Scientist: How does the starting design, a 64-residue minibinder, sit on its target, a restriction endonuclease from Streptomyces?

The target sequence is: MSATGFEQACADLLTRDGFLCPVRVGGAGDLGVDVSARDGEGRLLILQCKQYQNPVGSGHVQKFNGTARPHHGADIPVMVALNGFTQPAVDFAQHHGLILVGRSELKKWAHGQHLYDVIGLENAAL

The starting binder is: MINLNVYSEEYRVEQLDLISRILARHFKIRNGGADVSVDELKEIIAKAEDIFDRRISLARFLDA

Backbone model:
């Protein structure tokens, strides 16, 4: 599965889940945002999608932490990794309130569970 | 837990109908409320199949 195909599949899952206007954010200069959408409460969801074969390390998570809220104004920043995250990446994300969606979360999401149920957020009014 | 089978034909039919209705609303809004054309309807059907197939491809990849 290509990197672009993976990003689009995540956007398609957001559409299934009822998010408003899920769009792939293309081009250089978007500072690591691959997909954006809003939920039923108007909260801004920002996804960065990594199609890497190896687990995503803390360096990538640290870079995303530096841009998602401060630059893009994300209410719900999520990093999605097709093959998961290293333990240091998980520890960093937990400390900083970043949401990680690894392979097991992706399985649940692809098999019909709403993203917010998969990541343990309360569903907003739809 | 909901025991959902995303690979079933029943699910495919339901999801293609749902995706097609969503796309048709977007085309209608873009058309200023006018009904979609035959060419747009063909495009909607093809797009709905592509969207569904991409979601299922991800599920199959993750199940492998």
């Amino acid at each position: 599965m290509s990197a672009t195909g993976f990003e689009q599949a995540c956007a398609d899952l957001l559409t299934r889940d009822g998010f408003l206007c899920p769009v792939r954010v293309g081009g250089a200069g978007d500072l690591g945002v691959d997909v954006s959408a809003r939920d039923g409460e108007g909260r801004l969801l920002i996804l960065q999608c990594k199609q890497y074969q190896n687990p995503v390390g803390s360096g990538h998570v640290q870079k995303f932490n530096g841009t998602a809220r401060p630059h893009h104004g994300a209410d719900i920043p999520v990093m999605v990794a097709l093959n998961g995250f290293t333990q240091p990446a998980v520890d960093f994300a937990q400390h900083h309130g970043l949401i990680l969606v690894g392979r097991s979360e992706l399985k649940k999401w692809a098999h019909g569970q709403h993203l917010y149920d998969v990541i343990g957020l309360e569903n907003a009014a739809l | 837990m909901i025991n959902l089978n995303v690979y079933s034909e029943e699910y495919r039919v339901e999801q293609l109908d749902l995706i097609s209705r969503i796309l048709a609303r977007h085309f209608k809004i873009r058309n200023g409320g006018a009904d979609v054309s035959v060419d747009e309807l063909k495009e909607i059907i093809a797009k709905a199949e592509d969207i569904f197939d991409r979601r299922i491809s991800l599920a199959r990849f993750l199940d492998a």

Colleague: Its second helix does most of the work. Binder Ile51, Arg54 and Arg55 gather around target Asp12, with Arg54 forming a salt bridge. Binder Leu58 rests against target Met1, Phe6 and Ala9, while the backbones of binder Phe61 and Leu62 hydrogen-bond to target Arg103. Binder Asp63 and the loop residues Val6 and Tyr7 meet target His111. All structures and effects here are computed predictions, and real binding may differ.

Scientist: With that as the template, what do the binder mutations p.Ala59Arg and p.Asp63Leu do?

Colleague: They are predicted to weaken binding greatly. In the template, Ala59 grazes target Ala110 and His111, and Asp63 hydrogen-bonds to that histidine. Leucine's side chain cannot make that bond, and arginine may crowd the site, but the variant has no reliable placement to check this against.

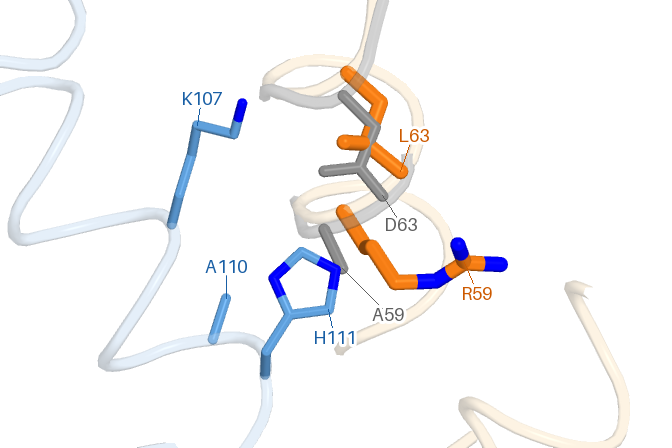
Binder p.Ala59Arg and p.Asp63Leu near target Lys107, Ala110 and His111, with old side chains gray, new ones orange and target residues blue. Here and below, any dashes link polar atoms that lie close in one sampled model; the text goes by what most predictions agree on, which may be fewer bonds.

Scientist: What about p.Val6Thr, p.Ile22Gly and p.Leu62Ala?

Colleague: Predicted binding is far weaker, and the binder's position becomes uncertain. Its Leu62 normally lies against target Arg103, Leu106 and Lys107, a surface alanine would cover poorly. Glycine could also loosen the binder's first helix.

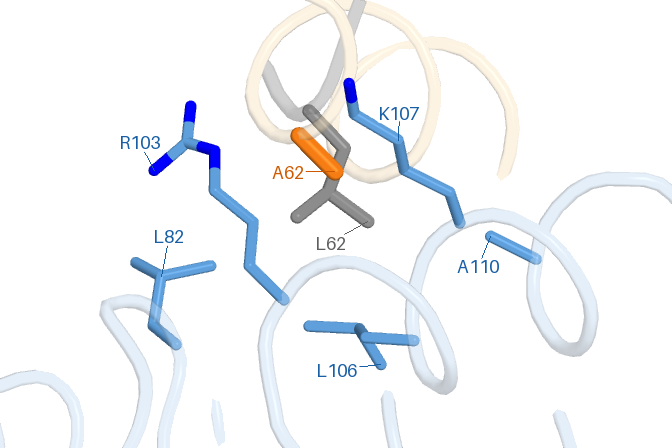
Binder p.Leu62Ala among target Leu82, Arg103, Leu106 and Lys107.

Scientist: And p.Ile22Tyr with p.Phe61Tyr?

Colleague: That design is predicted to bind more tightly. On the binder's first helix, Tyr22 settles against target Thr15, which isoleucine only brushes. Binder Tyr61 keeps the contact with target Leu82 and the backbone bond to Arg103. The longer reach at 22 may be what helps, though neither mutation is tested alone. Both enter the template.

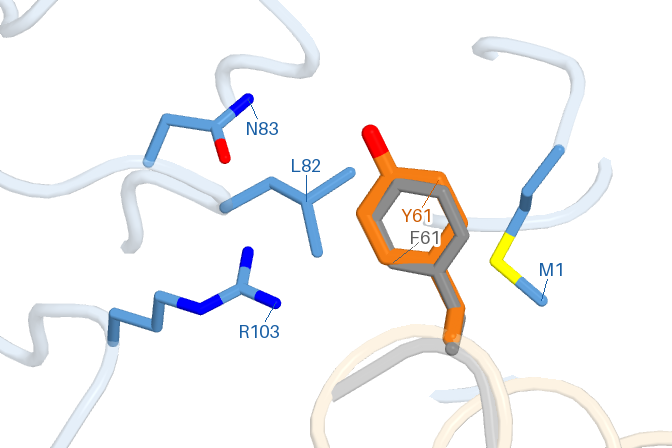
Binder p.Phe61Tyr beside target Met1, Leu82, Asn83 and Arg103.

Scientist: How does the trial of p.Val6Phe, p.Tyr22Phe and p.Arg55Gln go?

Colleague: It is predicted to weaken binding. Binder Gln55 replaces a like-charge encounter with target Arg16 by a hydrogen bond, but gives up Asp12. Binder Phe22 moves from target Thr15 to Arg16, Asp17 and Gly18. The new binder Phe6 still meets target His111, but its neighbour Tyr7 does not, and binder Leu58 loses target Phe6 and Ala9. Those losses may outweigh the first helix's new contacts.

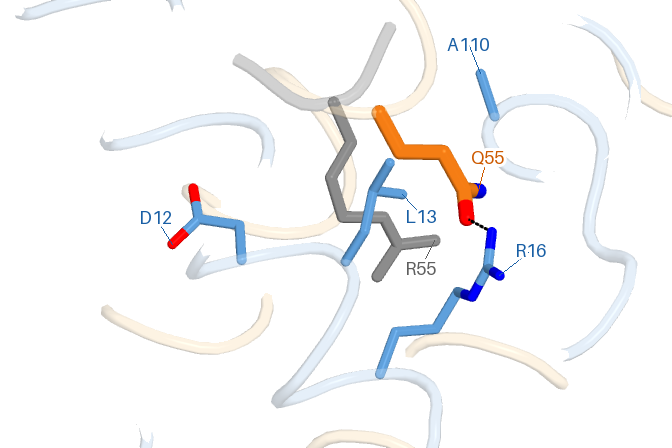
Binder p.Arg55Gln near target Asp12, Leu13 and Arg16.

Scientist: What happens with p.Tyr22Thr and p.Leu58Phe?

Colleague: The variant is predicted to bind much more weakly. Binder Phe58 adds target Leu13 and Leu106 to leucine's contacts, and binder Thr22 touches target Thr15 and Gly18. However, binder Tyr7 leaves target His111, binder Arg54 leaves target Ala9, and binder Tyr61 loses its backbone bond to target Arg103. The larger ring may disturb how the helix sits.

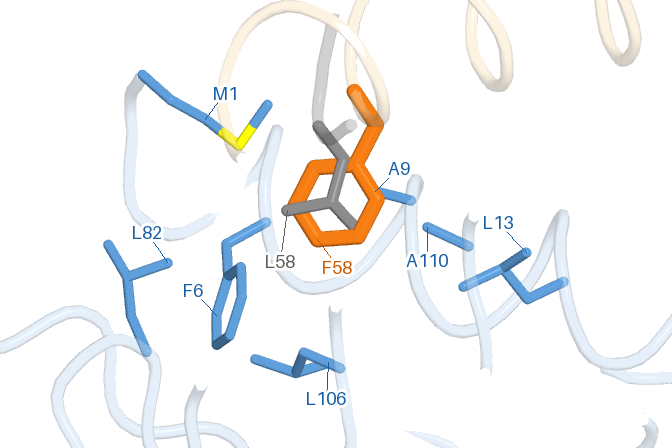
Binder p.Leu58Phe among target Met1, Phe6, Ala9, Leu13 and Leu106.

Scientist: Suppose p.Leu58Phe comes with p.Tyr61Gln?

Colleague: Weaker binding is predicted. Binder Phe58 makes the same extra contacts, and Arg54 again parts from target Ala9. Binder Gln61 keeps the backbone bond but trades target Leu82 for Met1, perhaps because a polar amide is a poor partner for leucine.

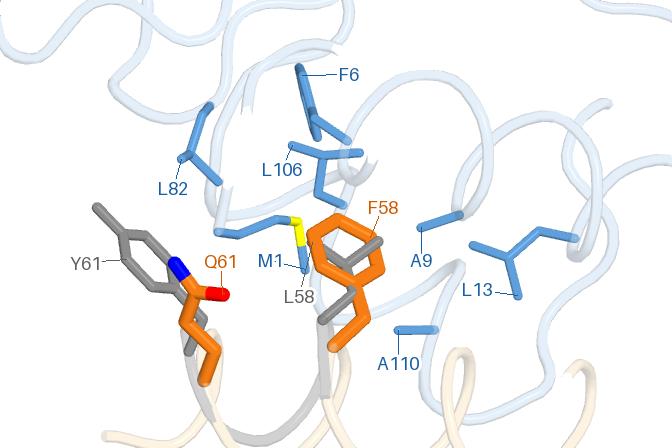
Binder p.Leu58Phe and p.Tyr61Gln near target Met1, Phe6, Ala9 and Leu82.

Scientist: What about p.Val6Ala and p.Asp63Trp?

Colleague: The pair is predicted to weaken binding sharply, leaving no dependable bound arrangement. Both original residues touch target His111. Alanine offers it less surface, while tryptophan replaces a small hydrogen-bond acceptor with a ring that may not fit.

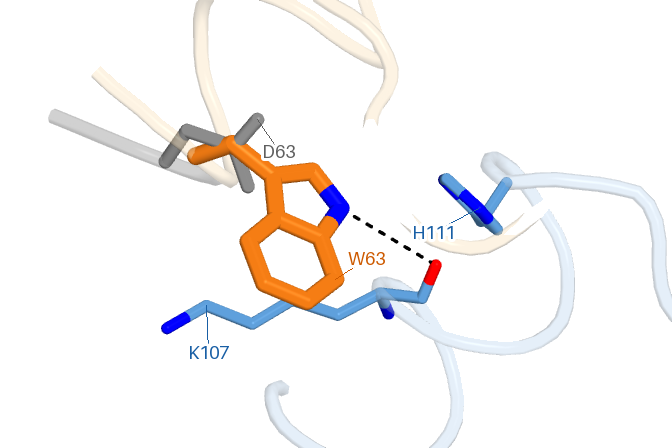
Binder p.Asp63Trp beside target Lys107 and His111.

Scientist: And p.Tyr22Ile with p.Leu58Arg?

Colleague: This design is predicted to bind far more weakly, and it cannot be placed with confidence. Binder Leu58 faces nonpolar target Met1, Phe6 and Ala9, where burying a charge is probably costly. Restoring isoleucine at 22 may also reduce contact with target Thr15.

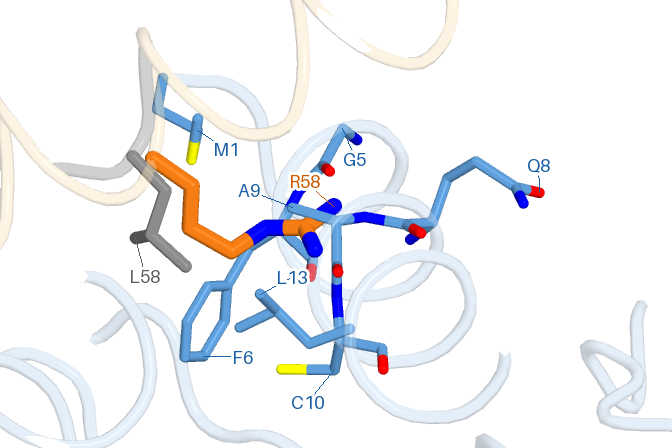
Binder p.Leu58Arg, laid onto the template's pose, near target Met1, Phe6 and Ala9.

Scientist: How do p.Leu58Phe and p.Tyr61Phe fare?

Colleague: They are predicted to weaken binding. Both rings touch more of the target, with Phe58 adding target Leu13 and Leu106 and Phe61 adding target Met1. Yet binder Ile51, Arg54 and Arg55 lose their packing against target Asp12, Ala9 and Leu13, respectively. Local gains seem to come at a cost further along the helix.

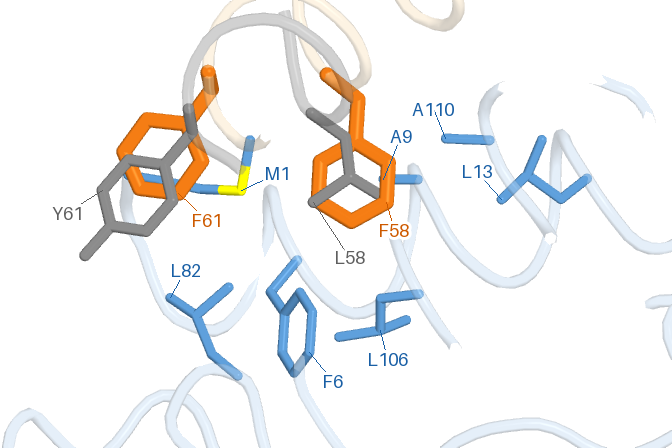
Binder p.Leu58Phe and p.Tyr61Phe among target Met1, Leu13, Leu82 and Leu106.

Scientist: What comes of p.Arg54Lys, p.Leu58Met and p.Asp63Arg?

Colleague: Much weaker binding is predicted, with no trustworthy pose. Lysine keeps the charge but may not reproduce arginine's salt bridge to target Asp12. Methionine is more flexible than leucine, and arginine reverses the charge facing target His111. Any of these could contribute.

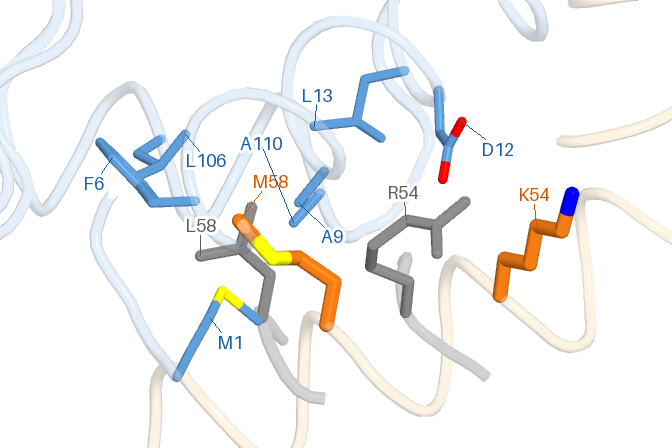
Binder p.Leu58Met and p.Arg54Lys near target Met1, Phe6, Ala9 and Asp12.

Scientist: And the trial with p.Val6Phe, p.Tyr7Ser and p.Ser57Tyr?

Colleague: It is predicted to weaken binding severely, and where the binder sits is unclear. Serine at 7 removes a ring that rests on target His111, while position 6 gains bulk beside it. Binder Ser57 only skims target Met1, and tyrosine may be hard to accommodate there.

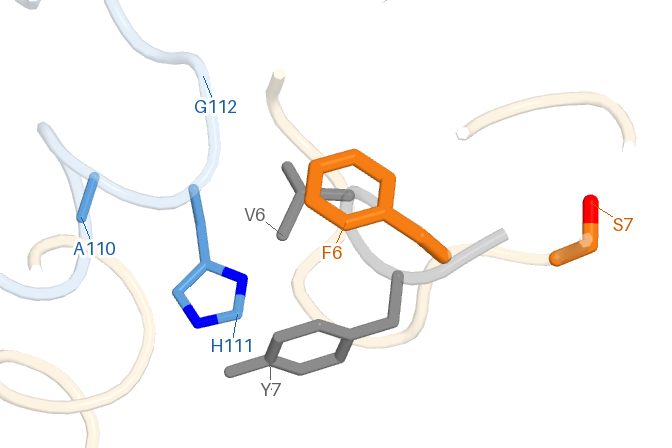
Binder p.Val6Phe and p.Tyr7Ser, laid onto the template's pose, beside target Ala110, His111 and Gly112.

Scientist: What do p.Leu4Glu and p.Arg55Met do?

Colleague: The variant is predicted to bind more weakly. Binder Met55 keeps contact with target Asp12, Leu13 and Arg16, and binder Glu4, like the leucine, stays at the fringe near target His111. Binder Arg54 shifts its packing from target Ala9 to Asp12. The contacts do not clearly explain the result, though removing the charge at 55 may sacrifice attraction to target Asp12 along with repulsion from Arg16.

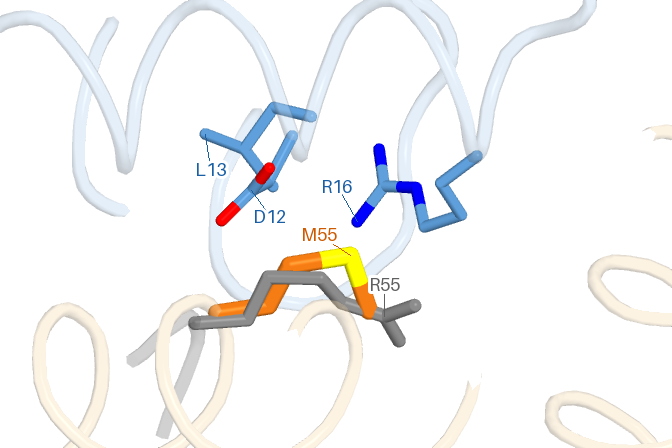
Binder p.Arg55Met beside target Asp12, Leu13 and Arg16.

Scientist: How about p.Arg54Gly, p.Arg55Met and p.Leu58Phe?

Colleague: Together they are predicted to weaken binding. Glycine removes the salt bridge to target Asp12 and may soften the helix. Binder Met55 keeps arginine's neighbours and Phe58 reaches further than leucine, but target Arg103 loses both its bond to binder Tyr61 and its packing against binder Leu62.

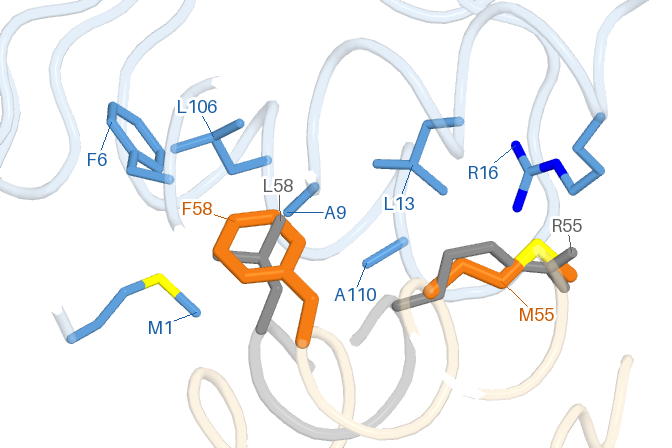
Binder p.Leu58Phe and p.Arg55Met near target Phe6, Ala9, Leu13 and Arg16.

Scientist: What happens with p.Met1Gln, p.His26Asn and p.Tyr61Leu?

Colleague: These mutations are predicted to strengthen binding, and all three join the template. Binder Leu61 preserves the contact with target Leu82 and the backbone bond to Arg103, so neither requires a ring. Binder positions 1 and 26 have no consistent target partner before or after. Leucine may fit more comfortably, but these contacts do not reveal which change helps.

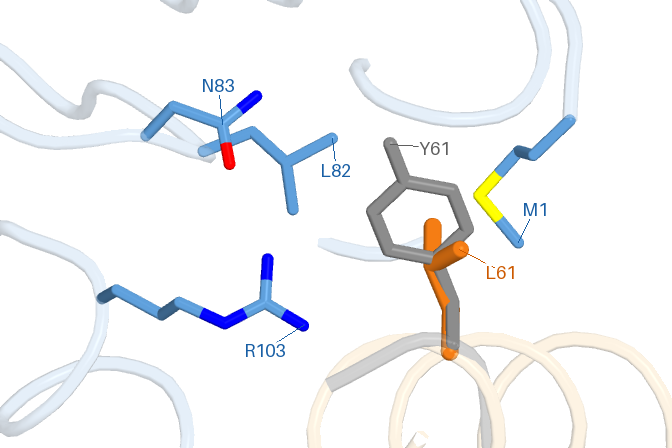
Binder p.Tyr61Leu beside target Met1, Leu82, Asn83 and Arg103.

Scientist: And p.Tyr22Thr, p.Arg25Glu and p.Leu61Phe on that template?

Colleague: Predicted binding becomes much weaker. Binder Phe61 still meets target Leu82, but both it and binder Leu62 lose their backbone bonds to target Arg103. Binder Thr22 adds target Gly18, and binder Glu25 grazes target Leu20, apparently without compensating. Phenylalanine at 61 makes the backbone bond in the starting design, so the ring alone is an unlikely explanation.

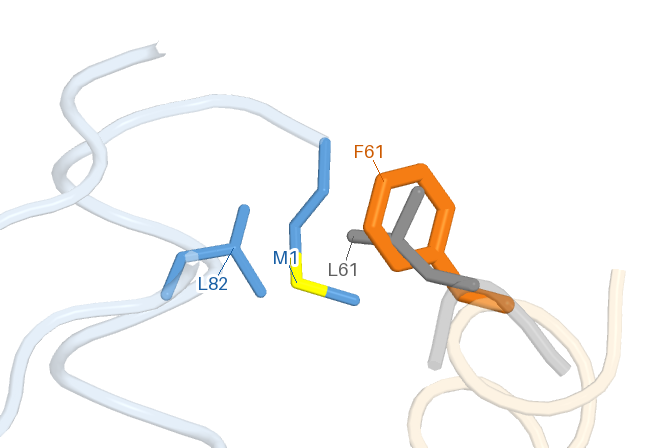
Binder p.Leu61Phe near target Met1 and Leu82.

Scientist: What about p.Gln15Ala with p.Leu61Thr?

Colleague: That design is predicted to bind far more weakly. Binder Ala15 loses a faint contact with target Arg16, and binder Thr61 keeps its backbone bond but lets go of target Leu82. The binder shifts, separating its Tyr22, Arg55 and Leu62 from target Thr15, Asp12 and Leu82, respectively. Threonine may be too short and polar for this spot.

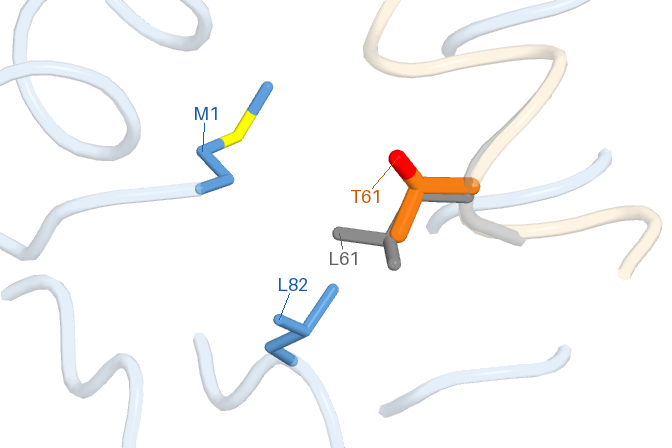
Binder p.Leu61Thr near target Met1 and Leu82.

Scientist: How do p.Tyr11Ser, p.Tyr22Leu and p.Ala59Pro fare?

Colleague: They are predicted to weaken binding greatly, with no reliable placement. Proline probably disrupts the binder's main contact helix, right beside Leu58. The other mutations remove rings that brush target Arg16 and rest on target Thr15.

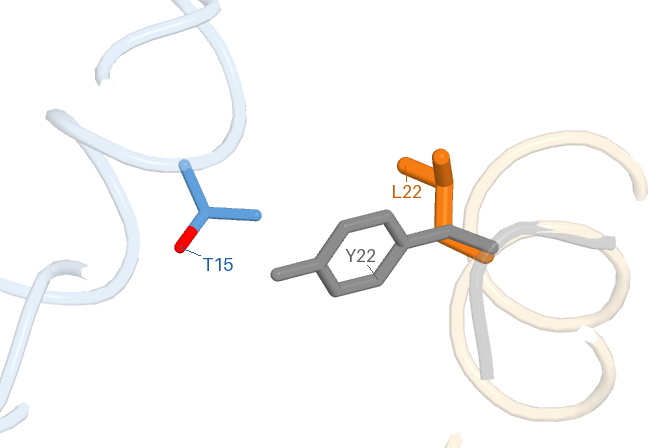
Binder p.Tyr22Leu, laid onto the template's pose, beside target Thr15.

Scientist: Which design comes out best overall?

Colleague: The one carrying p.Met1Gln, p.Ile22Tyr, p.His26Asn and p.Phe61Leu relative to the start. It is predicted to bind far more tightly than the starting design, with a confidently modelled interface.

Its sequence is: QINLNVYSEEYRVEQLDLISRYLARNFKIRNGGADVSVDELKEIIAKAEDIFDRRISLARLLDA

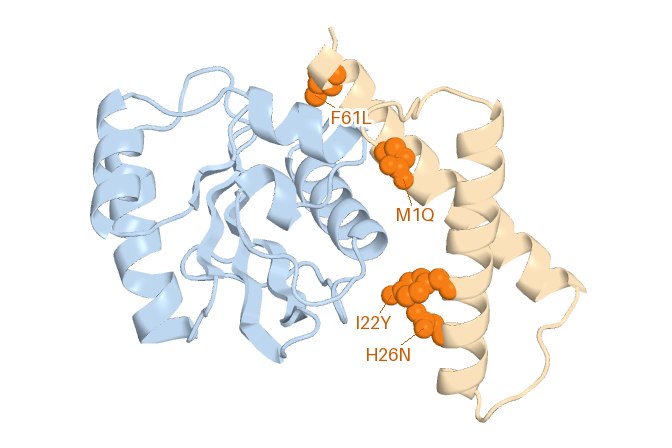
The whole final complex, with the target pale blue, the binder pale orange and side chains that differ from the start as orange spheres.

Scientist: So what does this target want from a binder?

Colleague: The predictions favor a helix with medium-sized nonpolar side chains flanked by polar contacts. Binder Leu58 covers target Met1, Phe6 and Ala9. Binder Leu61 and Leu62 cover target Leu82 while their backbones bond to target Arg103, and Leu62 also reaches target Leu106 and Lys107. At one end, binder Ile51, Arg54 and Arg55 surround target Asp12, with Arg54 supplying the salt bridge. At the other, target His111 receives a hydrogen bond from binder Asp63 and packing from binder Val6 and Tyr7. From the first helix, binder Tyr22 lays a ring against target Thr15.

The predictions disfavor designs with a ring or charge at binder position 58, glutamine or threonine at 61, a shortened side chain at 62, glycine or proline within the helices, or replacements for Arg54, Arg55 or Asp63. Because the mutations come in groups, each preference is an inference. Across the trials, keeping the second helix's existing contacts appears to matter more than adding new ones at their expense.